The target is a methylated-DNA--[protein]-cysteine S-methyltransferase from Bacteroidota, possibly just one domain of the protein. Enzymes of this family repair DNA by transferring an alkyl group from a damaged base to one of their own cysteines.

Target sequence: MFSSCVPSPAGYFVAESDGKSLSRCYFSDTAPVGVSDPFTEQAAHWFRLYLTDPGTPLPHFELPAASDFSKLVWRALLRIPPGGSTTYLSLARQLGGNQYSRAVGAAVGANPLLVLIPCHRVIGSDGSLTGYAGGIHRKEWLLAHEGLISGVQPSLFPGS

The site is mostly helical. One side holds Phe69, Ser70 and Trp74, beside the loop residue Ser67. The other runs from Asn98 through Arg102 and on to Ala103, Ala106, Ala107 and Ala110, offering a positive charge next to a patch of small, nonpolar side chains.

The starting design was a 70-residue minibinder: SKKYSFDPNDNESLLQVLKAVAEESEEGKELLQEFQAFMADIGMFSAQERRAFFESLIADLEKVIARLEQ

All structures and outcomes here were computed, and none was confirmed by experiment. Every mutation is in the binder, as is every residue named up to position 60; higher numbers belong to the target.

## Trial 1

F45L with L57I gave a much poorer predicted binder than the starting design. Binder Phe45, in the loop between helices 2 and 3, had packed against target Phe69 and Ala103, while Leu57 in helix 3 had rested on Arg102. Both swaps kept hydrophobic character but changed shape. The variant could not be placed confidently on the target, so there were no new contacts to show which mattered.

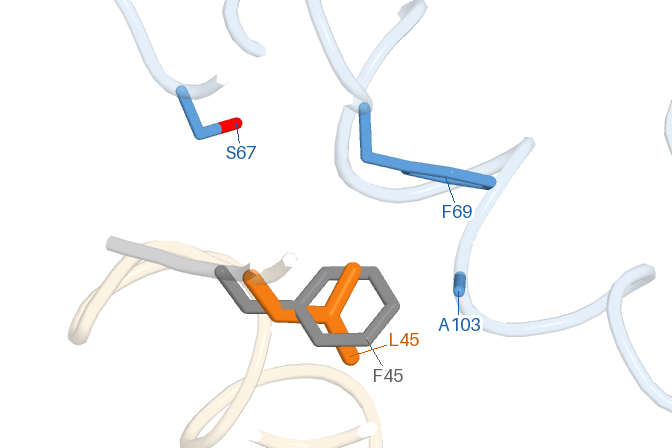
F45L near target Ser67, Phe69 and Ala103, with the old side chain gray, the new one orange and target residues blue. In every panel, a dashed line is a polar contact in that particular model; the discussion ignores those that don't recur across predictions.

## Trial 2

With E49L and S56P, predicted binding was much weaker. Both lay in helix 3, where Glu49 had hydrogen-bonded to target Ser67 and Ser70, and Ser56 had packed on Arg102 and hydrogen-bonded to it, including through the backbone. Leucine has no polar side-chain group, and proline lacks a hydroxyl and disrupts helices. Either could explain why no reliable pose emerged.

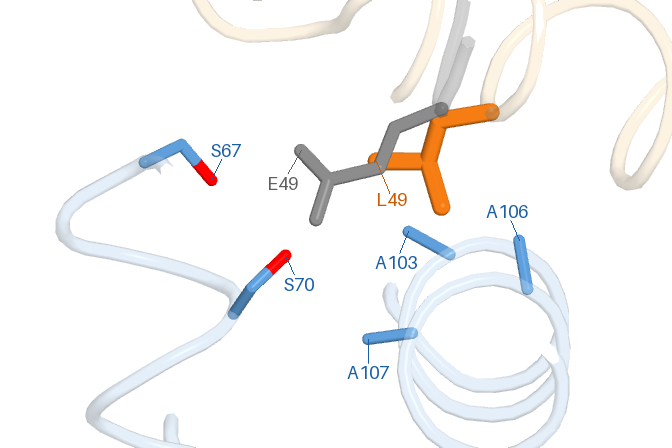
E49L with target Ser67, Ser70, Ala103, Ala106 and Ala107.

## Trial 3

E34D and F45W made the design a far poorer predicted binder. Glu34 in helix 2 had lain against target Gln99 and Arg102, forming a salt bridge with the arginine. Aspartate keeps the charge but is one methylene shorter, and tryptophan may have crowded the space by Phe69 and Ala103. The modelled placement was too uncertain to check either idea.

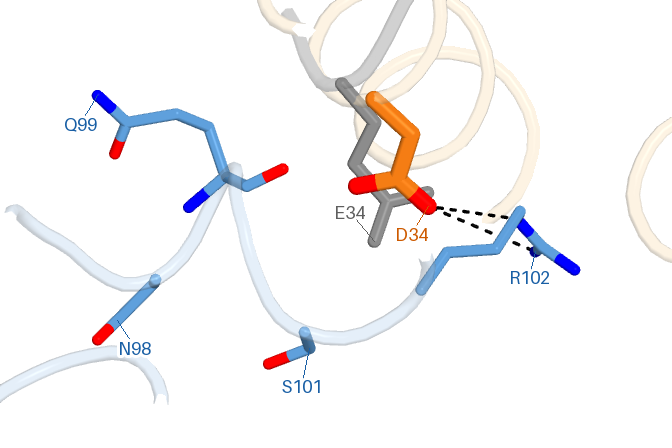
E34D beside target Asn98, Gln99, Ser101 and Arg102.

## Trial 4

Q33S, M44I and D60P together weakened predicted binding, and the binding mode became uncertain. Gln33 in helix 2 had only grazed target Gln99, but loop residue Met44 had packed on Phe69, and Asp60 in helix 3 had formed another salt bridge with Arg102. Proline removed that charge and probably strained the helix, while branched isoleucine may have fitted the aromatic ring less easily than flexible methionine.

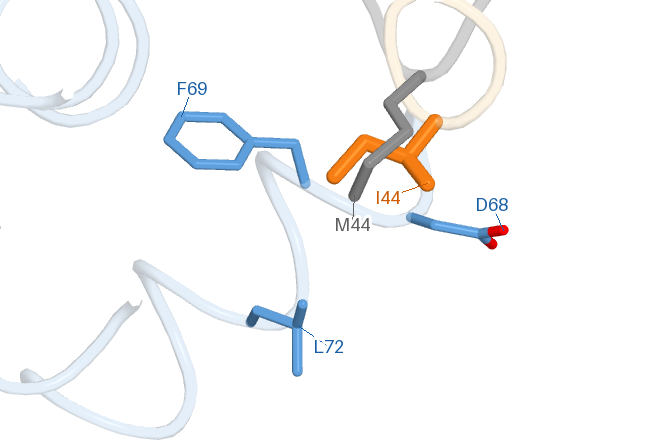
M44I next to target Asp68, Phe69 and Leu72.

## Trial 5

The combination of A52D, F53Y and S56L was a much poorer predicted binder, with no dependable pose. In helix 3, Ala52 had brushed target Ala106, Phe53 had covered Arg102 and Ala103, and Ser56 had hydrogen-bonded to Arg102. The mutations plausibly mismatched the surface, bringing a charge and a hydroxyl toward the alanines while taking a hydroxyl away from the arginine.

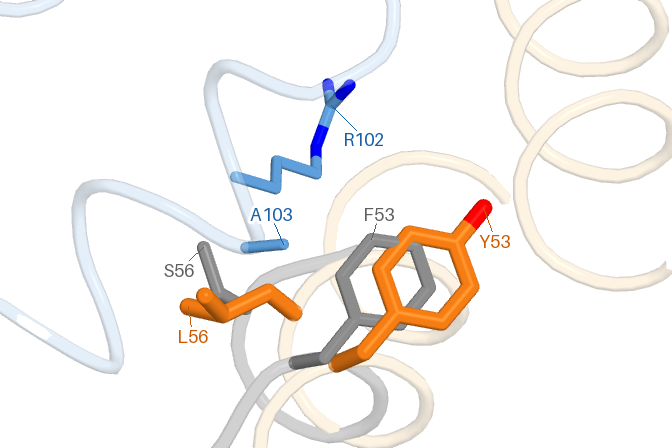
F53Y and S56L with target Arg102 and Ala103.

## Trial 6

Predicted binding was weaker with the loop mutations D41V and M44W. Valine could not reproduce the side-chain hydrogen bonding available to Asp41, which had bonded to target Tyr100. Tryptophan put a large, rigid ring where Met44 had met Phe69. Poor fit in the loop is one possible explanation, though the variant had no trustworthy contacts to examine.

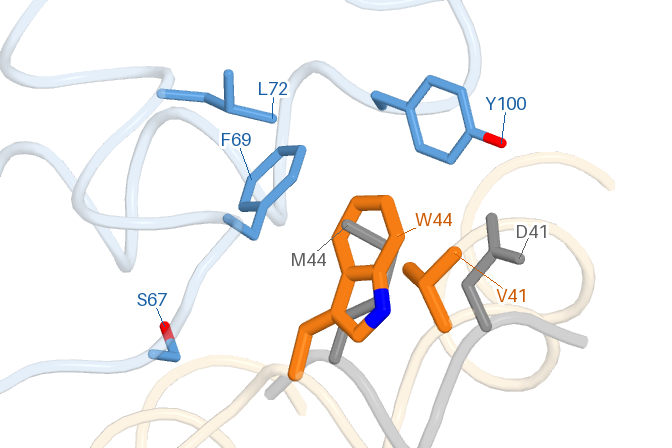
M44W and D41V among target Ser67, Phe69, Leu72 and Tyr100.

## Trial 7

F38I, Q48N and D60Y left predicted binding far weaker and the docking unresolved. Phe38 in helix 2 had packed on target Ala103, whereas Gln48 in helix 3 had hardly reached Ala110. Tyrosine could not replace the salt bridge from Asp60 to Arg102. Losing that charge, the aromatic packing at 38, or both seems the likeliest cause.

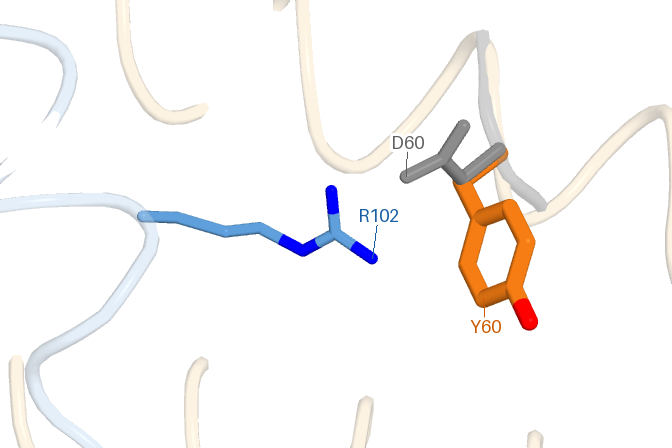
D60Y beside target Arg102.

## Trial 8

Q48K, E49D and F53V produced a poorer predicted binder. Gln48 had contributed little, but the other helix 3 mutations shortened side chains that had engaged the target. Aspartate may have fallen short of Ser67 and Ser70, and valine would cover less of Arg102 and Ala103 than phenylalanine. No convincing pose was found to test this.

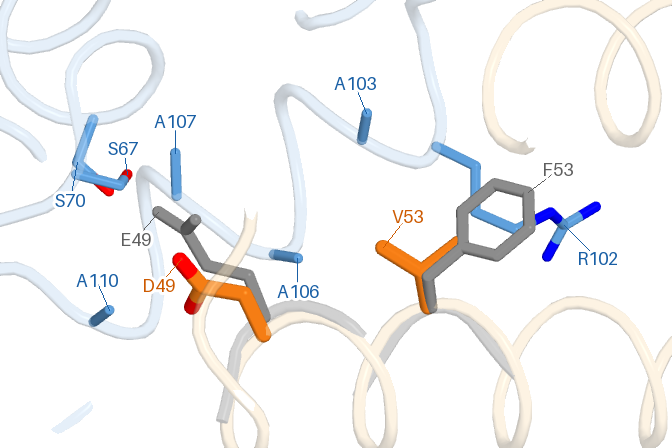
E49D and F53V, overlaid on the earlier pose, with target Ser67, Ser70, Arg102, Ala103, Ala106, Ala107 and Ala110.

## Trial 9

A52R plus L57V also gave weaker predicted binding, so the starting design remained the running best. Arginine added bulk near target Ala106 and a positive charge in the neighborhood of Arg102. Valine offered less surface than Leu57 had laid against that arginine. Either might have contributed to the uncertain placement.

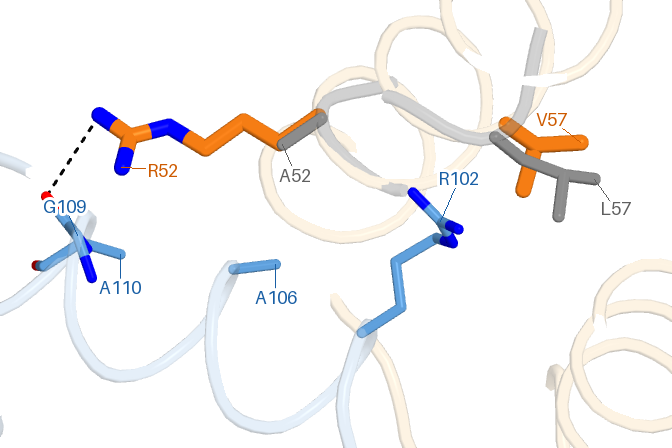
A52R and L57V near target Arg102, Ala106, Gly109 and Ala110.

## Trial 10

G43A with L57I was a much better predicted binder and became the running best. Loop position 43 had no stable target contact before or after, and Ile57 packed on Arg102 as leucine had. Elsewhere, binder Phe45 gained packing on target Tyr100, while Glu34 stopped packing on Arg102.

Alanine restricts the backbone more than glycine, so it may have steadied the loop. Since L57I had also appeared in trial 1, its effect may depend on its partners, and neither mutation can take sole credit.

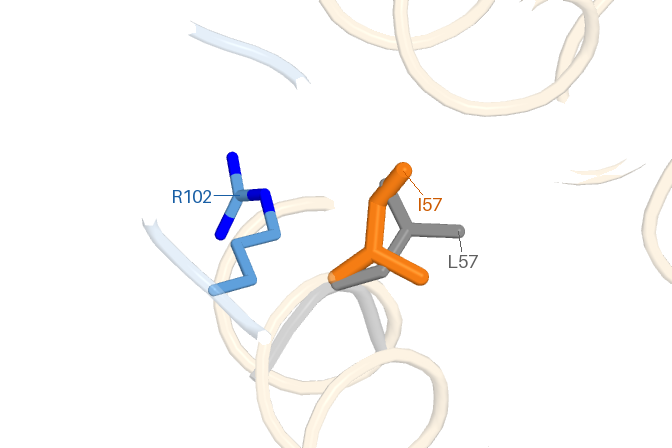
L57I against target Arg102, with the old binder overlaid on the new pose.

## Trial 11

Adding D41M, S46T and I57K made predicted binding much weaker than for the running best. In the loop, Asp41 had hydrogen-bonded to target Tyr100, and Ser46 had only skimmed Ser67. Lysine replaced hydrophobic packing on Arg102 with a like charge, making repulsion a reasonable suspect, although the complex could not be modelled with confidence.

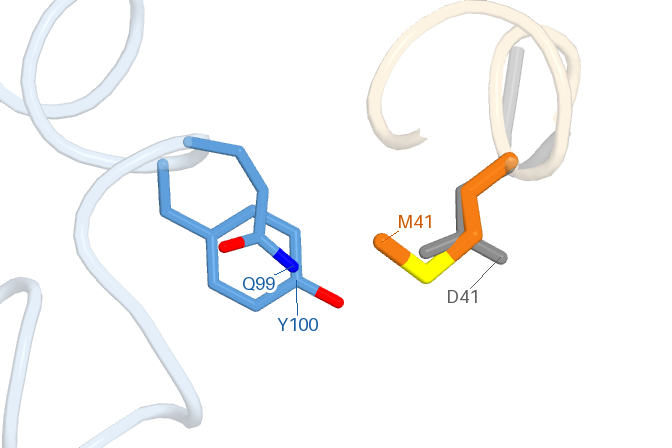
D41M, overlaid on the earlier pose, near target Gln99 and Tyr100.

## Trial 12

V17T, E23K and K29R strengthened predicted binding, and all three were carried forward. Positions 17 and 23 in helix 1 and position 29 in helix 2 made no lasting contact with the target in either design. Binder Glu34 gained packing on target Asn98, but the contacts do not really explain the improvement.

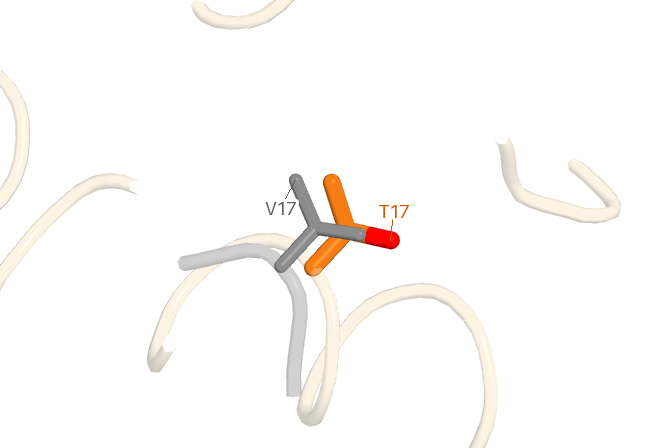
V17T, with no target residue close enough to be drawn.

## Trial 13

With L31F and F45L, the design was a far poorer predicted binder and lacked a credible pose. Leu31 in helix 2 had made only marginal contact with target Arg102, while Phe45 had spanned Phe69, Tyr100 and Ala103. The smaller leucine may have supported that patch less well with the loop as it then stood, or the added bulk at 31 may have shifted the helices.

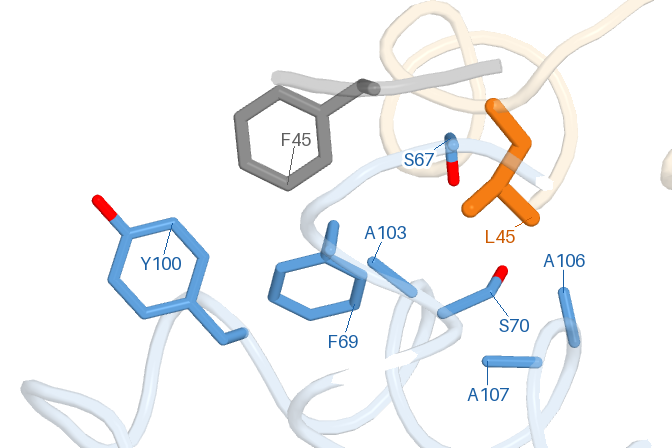
F45L with target Ser67, Phe69, Ser70, Tyr100, Ala103, Ala106 and Ala107.

## Trial 14

E34G, M44L and S46K sharply weakened predicted binding. Glycine removed the side chain that had packed on target Asn98 and paired with Arg102, and it also tends to loosen helices. Met44 had by then been packing on Asp68 and Phe69 and making backbone-to-backbone hydrogen bonds with them, an arrangement leucine may have disturbed. Ser46 had been peripheral. Where the variant would sit was unclear.

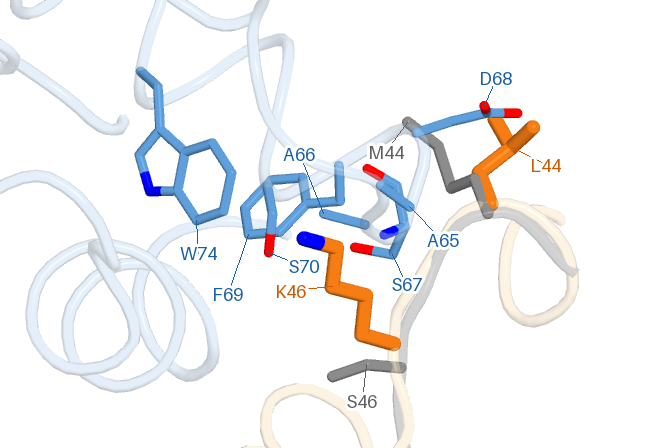
M44L and S46K, overlaid on the earlier pose, with target Ala65 through Ser70 and Trp74.

## Trial 15

L31F, I42P and F45L gave a better predicted binder, which became the running best. Phe31 still just grazed target Arg102, and loop position 42 remained without a stable target contact. Leu45 kept Phe69 and Ala103 but no longer packed on Tyr100.

Around them, binder Ala37 picked up Tyr100 as Asp41 lost its hydrogen bond to it. Glu34 traded packing on Asn98 for Arg102, and the Met44 backbone gave up its bond to Asp68 and gained one to Ser67.

This variant differed from trial 13 only by I42P, so proline made the difference in this background. It probably constrained the loop into a shape that suited Leu45.

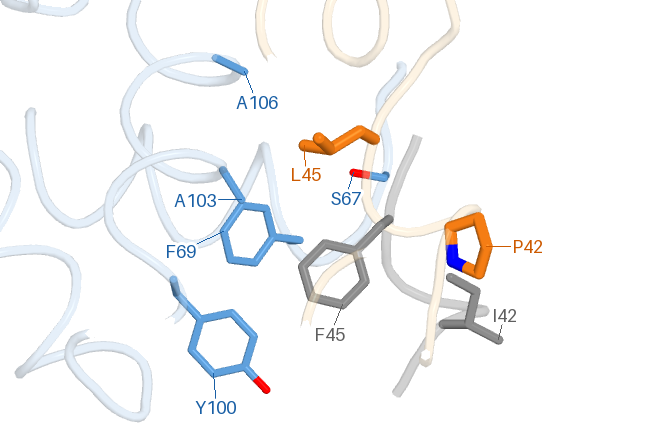
F45L and I42P with target Ser67, Phe69, Tyr100, Ala103 and Ala106.

## Trial 16

Predicted binding was far weaker with V21A, D41N and M44S, and no pose was well supported. Neither Val21 in helix 1 nor Asp41 had been in steady contact with the target. Met44 had packed on Phe69 and Tyr100, which serine is probably too small and polar to cover, though the other mutations could have affected the binder's fold.

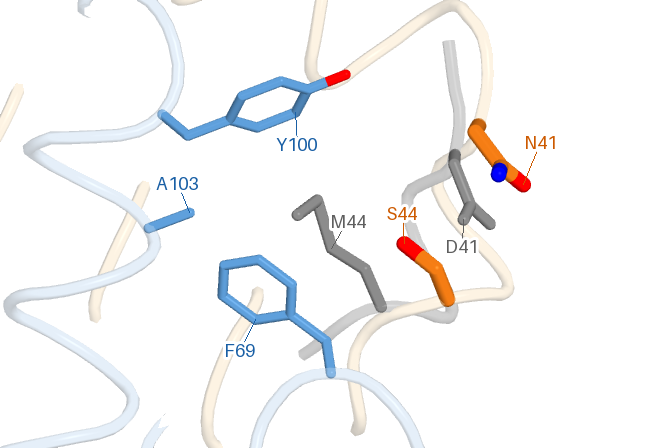
M44S and D41N near target Phe69, Tyr100 and Ala103.

## The overall best

The design from trial 15 finished on top, a much better predicted binder than the start, with a confidently modelled interface. It carried V17T, E23K, K29R, L31F, I42P, G43A, F45L and L57I.

Final sequence: SKKYSFDPNDNESLLQTLKAVAKESEEGREFLQEFQAFMADPAMLSAQERRAFFESIIADLEKVIARLEQ

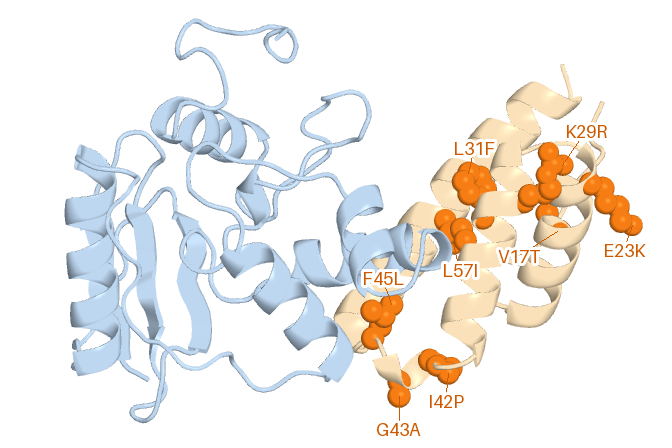
The final complex, with the target pale blue, the binder pale orange and side chains that differ from the start as orange spheres.

## What this target wants

The predictions favored surrounding target Arg102 with acids at binder positions 34 and 60, a small hydrogen-bonding serine at 56, and hydrophobic packing from Phe53 and Ile57. On the nonpolar patch, they favored flexible Met44 against Phe69 and Tyr100, Leu45 against Phe69 and Ala103, and small Ala37 against Gln99 and Tyr100. Glu49 supplied both polarity and length, bonding to Ser70 while lying across Ala106, Ala107 and Ala110.

Loop shape seemed to matter too: position 45 worked as phenylalanine, but as leucine only alongside Pro42. The predictions disfavored variants that shortened or removed the acids at 34, 49 and 60, replaced Met44 or Phe53, put proline in helix 3, or brought positive charge near Arg102. Because those mutations always came with others, each warning is an inference about that position.